# A nanobody against the N-terminal helix of a SnoaL-like protein

The binder covers one face of the N-terminal helix of a bacterial SnoaL-like domain-containing protein, along with the start of the chain and a nearby glycine-containing loop. It is a nanobody (VHH) of 116 residues.

Target sequence: MNTSDNKALVQHIHAELDKGNGQAFIDSLADDASWTLEGTTPWSRTYAGKEAIRDELIKPLFAQFAAPYASKTERIIAEDDRVVVLFSGDVPTKAGKRYNNRYCYVYRLEGGKVKELTEYFDTALVQQALEAPPAAAHAG

Starting nanobody: QLQLVESGGGLVQAGGSMRLSCAASGTISKLVVGWHRQAPGKQRELVAKIIFDVTIYDDSVKGRFTISRDNTKNTVYLQMNSLKVEDTAVYYCAARGLDLDDWTYWGQGTQVTVSS

Structure prediction before any mutation:
Amino acid sequence: MNTSDNKALVQHIHAELDKGNGQAFIDSLADDASWTLEGTTPWSRTYAGKEAIRDELIKPLFAQFAAPYASKTERIIAEDDRVVVLFSGDVPTKAGKRYNNRYCYVYRLEGGKVKELTEYFDTALVQQALEAPPAAAHAG
Amino acid sequence: QLQLVESGGGLVQAGGSMRLSCAASGTISKLVVGWHRQAPGKQRELVAKIIFDVTIYDDSVKGRFTISRDNTKNTVYLQMNSLKVEDTAVYYCAARGLDLDDWTYWGQGTQVTVSS
Repeated sequence: MNTSDNKALVQHIHAELDKGNGQAFIDSLADDASWTLEGTTPWSRTYAGKEAIRDELIKPLFAQFAAPYASKTERIIAEDDRVVVLFSGDVPTKAGKRYNNRYCYVYRLEGGKVKELTEYFDTALVQQALEAPPAAAHAG
Repeated sequence: QLQLVESGGGLVQAGGSMRLSCAASGTISKLVVGWHRQAPGKQRELVAKIIFDVTIYDDSVKGRFTISRDNTKNTVYLQMNSLKVEDTAVYYCAARGLDLDDWTYWGQGTQVTVSS
């Protein structure tokens, strides 16, 4: 899959996200995809596999939001198997905060799927606006 | 077995317009679909492709040709405006999966002839 195909896929993903539709993003993930949130926040780690991404990142994060997440794509840059997206988000939280981060997503594509996603963002805003993710359940 | 059938070709004067259609026998919404052309004595070349709602053009046709897709009709179009004699070619519709480099399905082609 060439660079222009990779860029087009990610453009489509983010065009759908900007309309409030996350399904294109979910469908684009390889089963063994990883999503790394950089930095040292309580959310910052590598989420390995589509199930972990859904259950340990997406679901608990979106559970904190009081309204649909609004995103706005600002720029997409592509080279080789990488596509970089600069975009912003905006959402009120259930705790009464505003989470309006700005993102740099670095996608690595393979075989028409997202294999890796590395996310850079304002870590201070995460600590100000979001509560930590739920602790992993421990079997009793 | 996806089948592609082009239509809409013919004779047109330079400066004119023409619209080609590519009807698919099945779902194309998740495929890369492209229009290629082959002029006499030349190699077949991609002129436009569409991936979901993203369109990509060869520089020789940018601003003059528009590719579009109607997923409910499984049809891809090529609107050709400001036609030049050098646009004369057989135009082919082709499709492939996102995970493939090579075009898997090809139509039979439709002749476009631009007279001066």

All structures and outcomes here come from comparing computed predictions, not from measurement. Each design is judged against its parent, the best design up to that point. Substitutions are always in the binder, whose numbering is sequential and follows no antibody scheme.

## CDR2 and the helix face

Basically, K49Y/I51R pushes predicted binding sharply downward. In the parent's CDR2, K49 hydrogen-bonds to target S4 and forms a salt bridge with target D5, while I51 rests against target D5 and A8. The variant cannot be placed reliably on the target. Losing the charge pair and crowding the helix with arginine are both plausible causes.

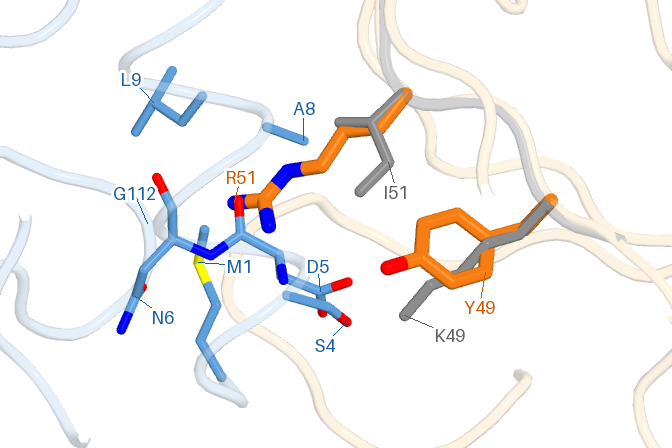
K49Y/I51R laid onto the parent's pose, with old side chains in gray, new ones in orange, and target residues including S4, D5 and A8 in blue. Throughout, dashed lines are the polar contacts of just the one model drawn; the discussion ignores those that don't recur across predictions.

As a result of F52I, predicted affinity decreases. The parent's F52 lies against target L9 and H12, and with isoleucine no dependable binding mode emerges. A shorter, branched side chain may fail to reach the histidine.

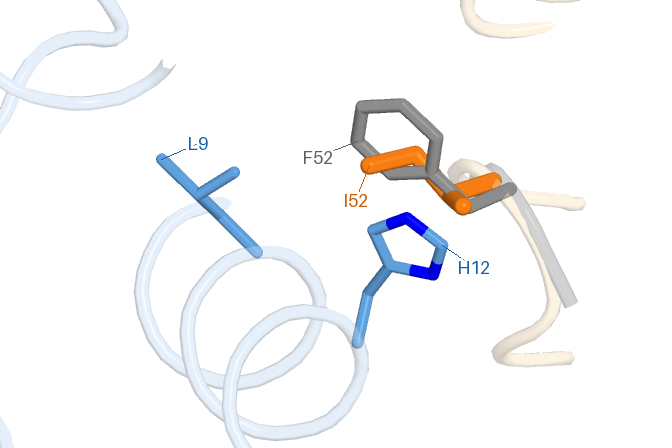
F52I superimposed on the parent's pose, beside target L9 and H12.

## CDR3, the target loops and the H12 side

What is modeled next is D99M/D101L, and it appears to impair binding severely. In the parent's CDR3, D99 touches target G111 and D101 hydrogen-bonds to the backbone of target M1. The variant's placement is uncertain. A leucine side chain cannot form that hydrogen bond, which may account for part of the loss.

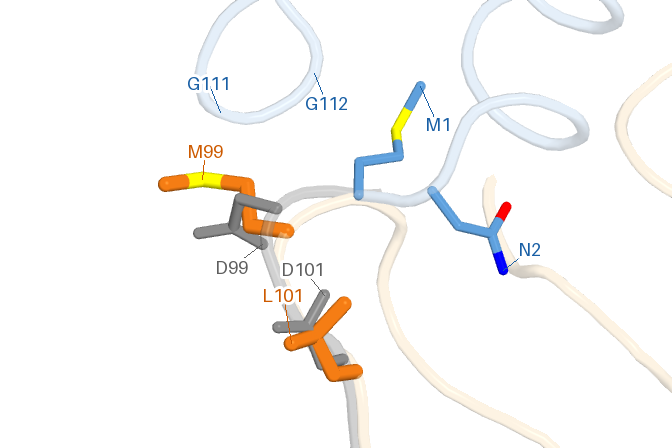
D99M/D101L with target M1, N2, G111 and G112.

Once D53K/R96G/D101G is made, the binder is expected to grip the target far more loosely than the parent does. The substitutions remove the side chains that hydrogen-bond to target H12, pair with target D5 and bond to the target M1 backbone, respectively. No convincing complex results, and the loss cannot be assigned to any one position.

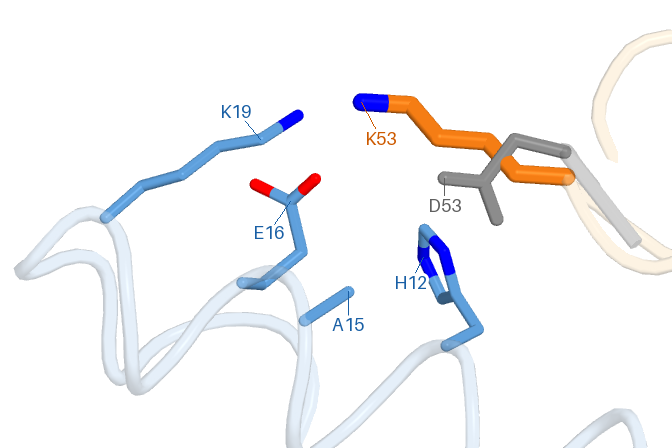
D53K laid onto the parent's pose, near target H12, A15, E16 and K19.

In mutant F52M/D53A/D99L, computed binding is greatly diminished. The parent's aromatic ring against target L9 and H12 is gone, as are its aspartates at target H12 and G111. With no trustworthy pose for the variant, the share of each change is unknown.

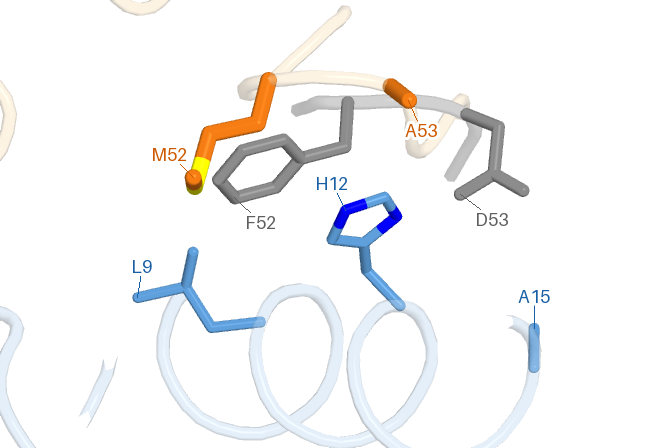
F52M and D53A with target L9, H12 and A15.

D99E leaves predicted binding basically where it was. Glutamate touches target G111 just as aspartate does, suggesting that this spot tolerates a slightly longer acid. The starting nanobody remains the parent.

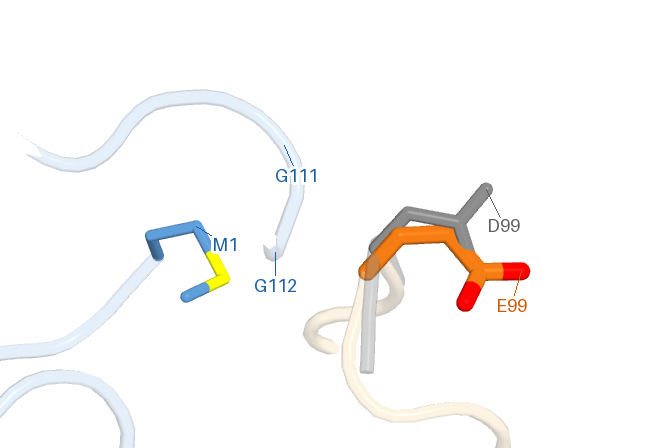
D99E with target M1, G111 and G112.

## Around target D5

As a result of R96K, predicted affinity increases, and the substitution is carried forward. Lysine keeps the salt bridge from CDR3 to target D5, and binder D101 now also packs against target M1. The smaller charged group may let the loop settle closer to the target's N-terminus.

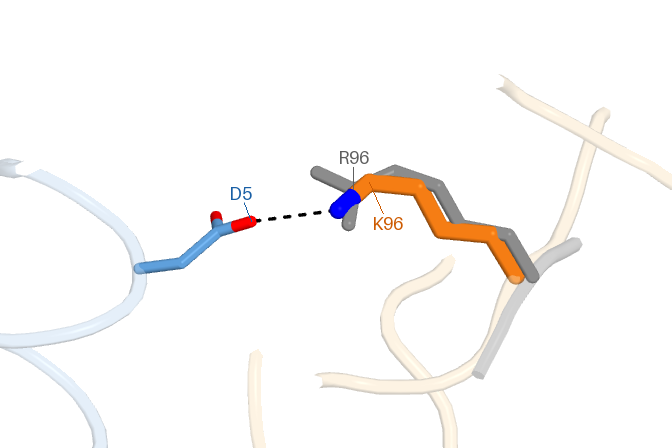
R96K beside target D5.

Modeled on this new parent, I51Y/F52K/D99G appears to enhance binding, and all three substitutions are kept. Tyrosine covers target A8 and L9, where isoleucine covered D5 and A8. Lysine retains the phenylalanine's contact with target H12 but not with L9. Glycine trades packing against target G111 for a backbone hydrogen bond to target D5, and binder L98 gains contact with target D5, L9 and G112. A more flexible CDR3 may seat that leucine better, although no single substitution can be credited.

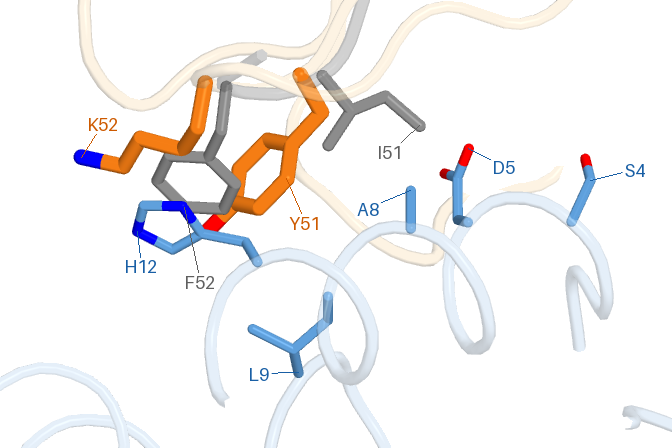
I51Y and F52K with target S4, D5, A8, L9 and H12.

Once K30D/V32I is made in CDR1, the binder is predicted to grip more tightly, and this design becomes the parent. Binder V32 only grazes target D5, whereas the larger isoleucine packs against it. Position 30 makes no stable target contact before or after. Binder L98 and G99 lose their contacts with target D5, but binder D53 also no longer sits near the like-charged target E16. Fuller packing or reduced repulsion could explain the gain.

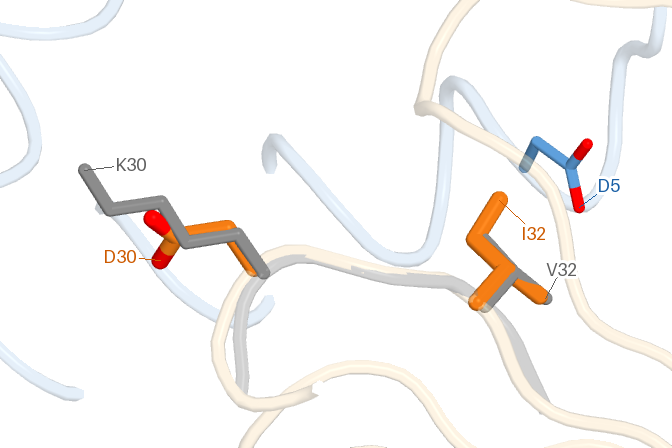
K30D/V32I with target D5.

In mutant I32A/Y51P/D101Y, predicted binding is greatly diminished, and no reliable pose remains. Alanine shortens the side chain against target D5, proline removes the ring over target A8 and L9, and tyrosine replaces the acid bonded to target M1. Proline may also distort the CDR2 backbone.

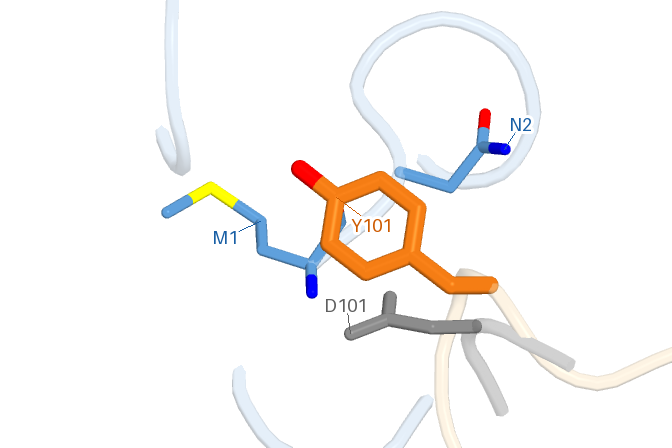
D101Y overlaid on the parent's pose, near target M1 and N2.

## CDR3 and CDR2 along the helix

L98I/G99A pushes modeled binding downward. The parent's L98 spans target L9 and G112, whereas isoleucine contacts target D5 and L9. Alanine presses on target G111, in a loop that the parent's glycine only brushes. Branching at 98 or the added methyl at 99 may spoil the fit between helix and loop.

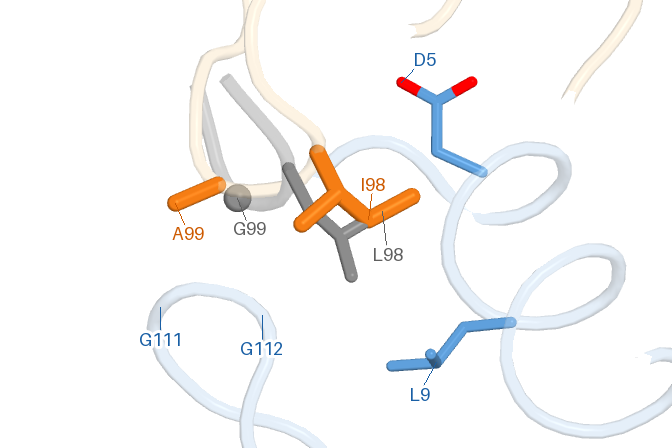
L98I/G99A with target D5, L9, G111 and G112.

As a result of K96N, computed affinity decreases steeply. Asparagine is short and neutral, so it cannot replace the salt bridge to target D5, and the complex is no longer well defined. Since arginine and lysine both support a pose, a long, positive side chain is probably what matters here.

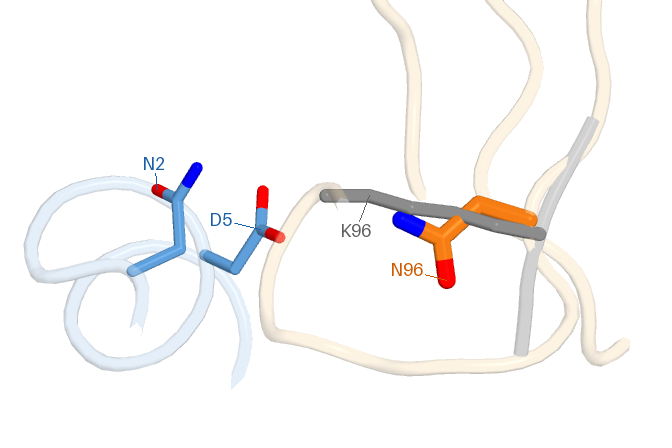
K96N laid onto the parent's pose, with target N2 and D5.

What is modeled in this case is D53N, and it appears to leave binding essentially unaffected. The parent's hydrogen bond to target H12 disappears, and asparagine finds no lasting contact instead. That bond may therefore contribute little on balance. The parent keeps D53.

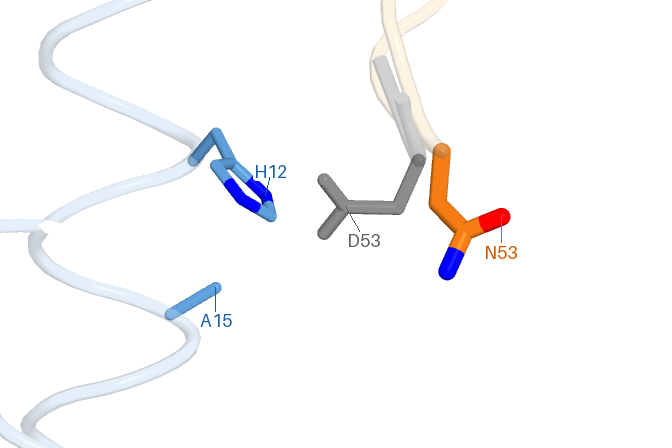
D53N with target H12 and A15.

Once L98H is made, the binder is expected to hold the target much more loosely. Leucine supplies a nonpolar surface against target L9 and G112, while the histidine variant has no clear placement. A flat, polar ring probably suits this patch poorly.

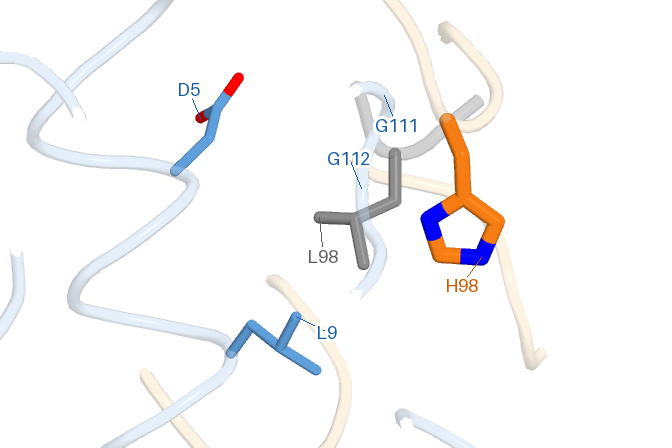
L98H superimposed on the parent's pose, among target D5, L9, G111 and G112.

## Packing around target A8

In mutant Y51W/L98Q/G99D, predicted binding is strongly diminished, and the pose is unresolved. The design enlarges the ring over target A8 and L9, makes the side chain facing target L9 and G112 polar, and restores an acid beside target G111. Harm from glutamine would agree with L98H, but its effect is not isolated.

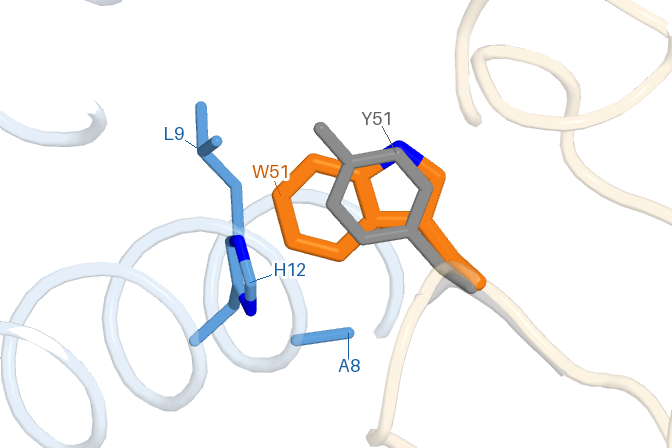
Y51W laid onto the parent's pose, with target A8, L9 and H12.

Basically, Y51V/V54L/K96Y drives predicted binding far downward. In the parent, Y51 covers target A8 and L9, V54 meets target A8, Q11 and H12, and K96 pairs with target D5. The variant yields no credible complex. Given K96N, the lost charge could be sufficient, so little can be inferred about the CDR2 substitutions.

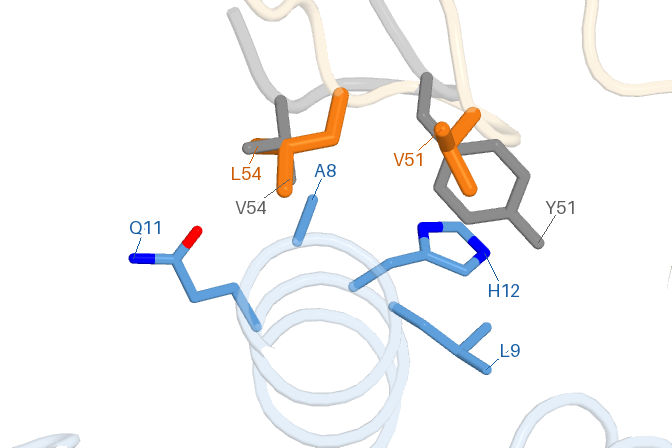
Y51V and V54L with target A8, L9, Q11 and H12.

As a result of I32W, modeled affinity falls sharply. Isoleucine fits against target D5, but with tryptophan the binder has no dependable position. Valine and isoleucine are both accommodated here, so the indole is probably too bulky.

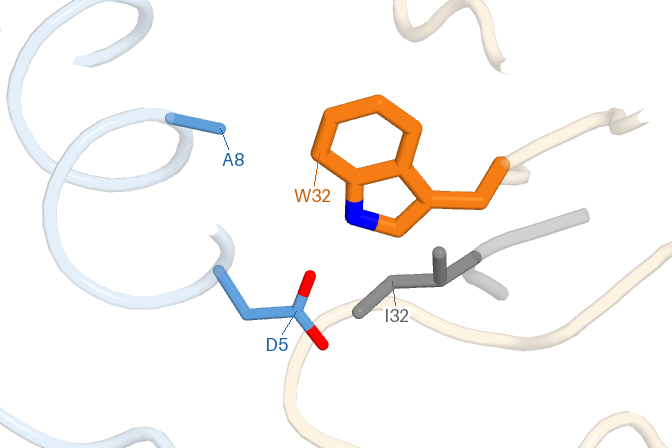
I32W with target D5 and A8.

When V54A/L98V is modeled, it appears to impair binding greatly. Alanine keeps contact with target A8 and Q11 but loses H12, while valine keeps target G112 but loses L9. Binder I56 no longer packs against target S4, nor binder D101 against target M1, and binder D53 again lies near the like-charged target E16. Shortening these side chains seems to loosen the wider interface.

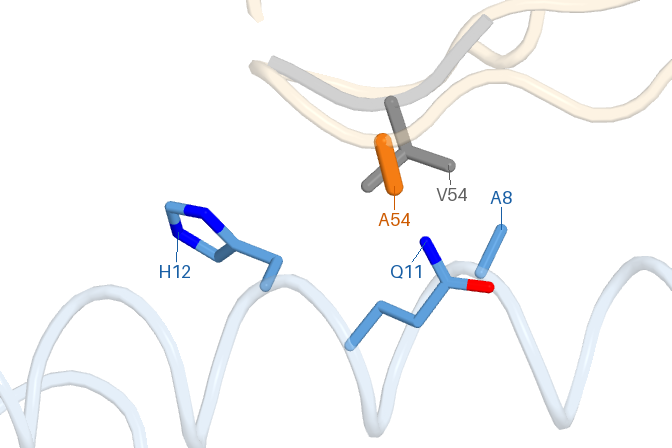
V54A with target A8, Q11 and H12.

## The interface as a whole

The best design carries K30D/V32I/I51Y/F52K/R96K/D99G. It is predicted to bind far better than the starting nanobody, and its interface is modeled with confidence.

Final sequence: QLQLVESGGGLVQAGGSMRLSCAASGTISDLIVGWHRQAPGKQRELVAKIYKDVTIYDDSVKGRFTISRDNTKNTVYLQMNSLKVEDTAVYYCAAKGLGLDDWTYWGQGTQVTVSS

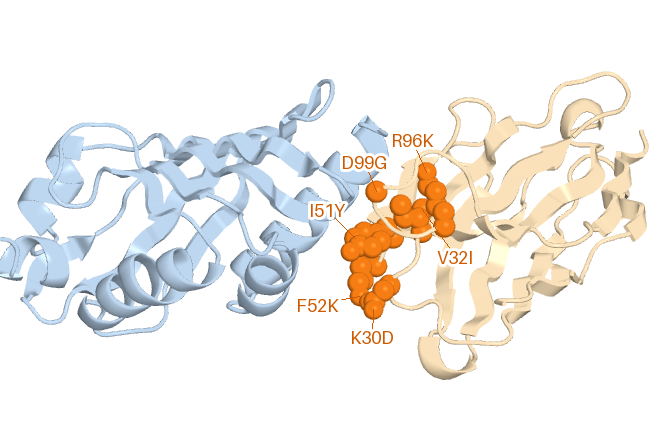
The whole final complex, with the target in pale blue, the binder in pale orange and side chains that differ from the start as orange spheres.

The predictions favor a binder that meets target D5 with positive charge, from K49 and from position 96, where lysine does better than arginine. Beside these, they favor a medium aliphatic residue at binder position 32 and leucine at 98, spanning target L9 and G112.

Along the helix, the favored binder places Y51 over target A8 and L9, K52 against target H12, V54 across target A8, Q11 and H12, and I56 against target S4. Binder D101 holds the target M1 backbone. Support for binder Y51, K52 and G99 applies to them as a group, as it does for D30 with I32. Conservative changes at binder positions 53 and 99 (D53N, and D99E in the starting design) make little difference.

The predictions disfavor a neutral residue at binder position 96, a bulky ring at 32, histidine at 98 and, in the starting design, isoleucine at 52. Every combined design that replaces binder K49, V54, L98 or D101 also fares worse, so these residues are best retained.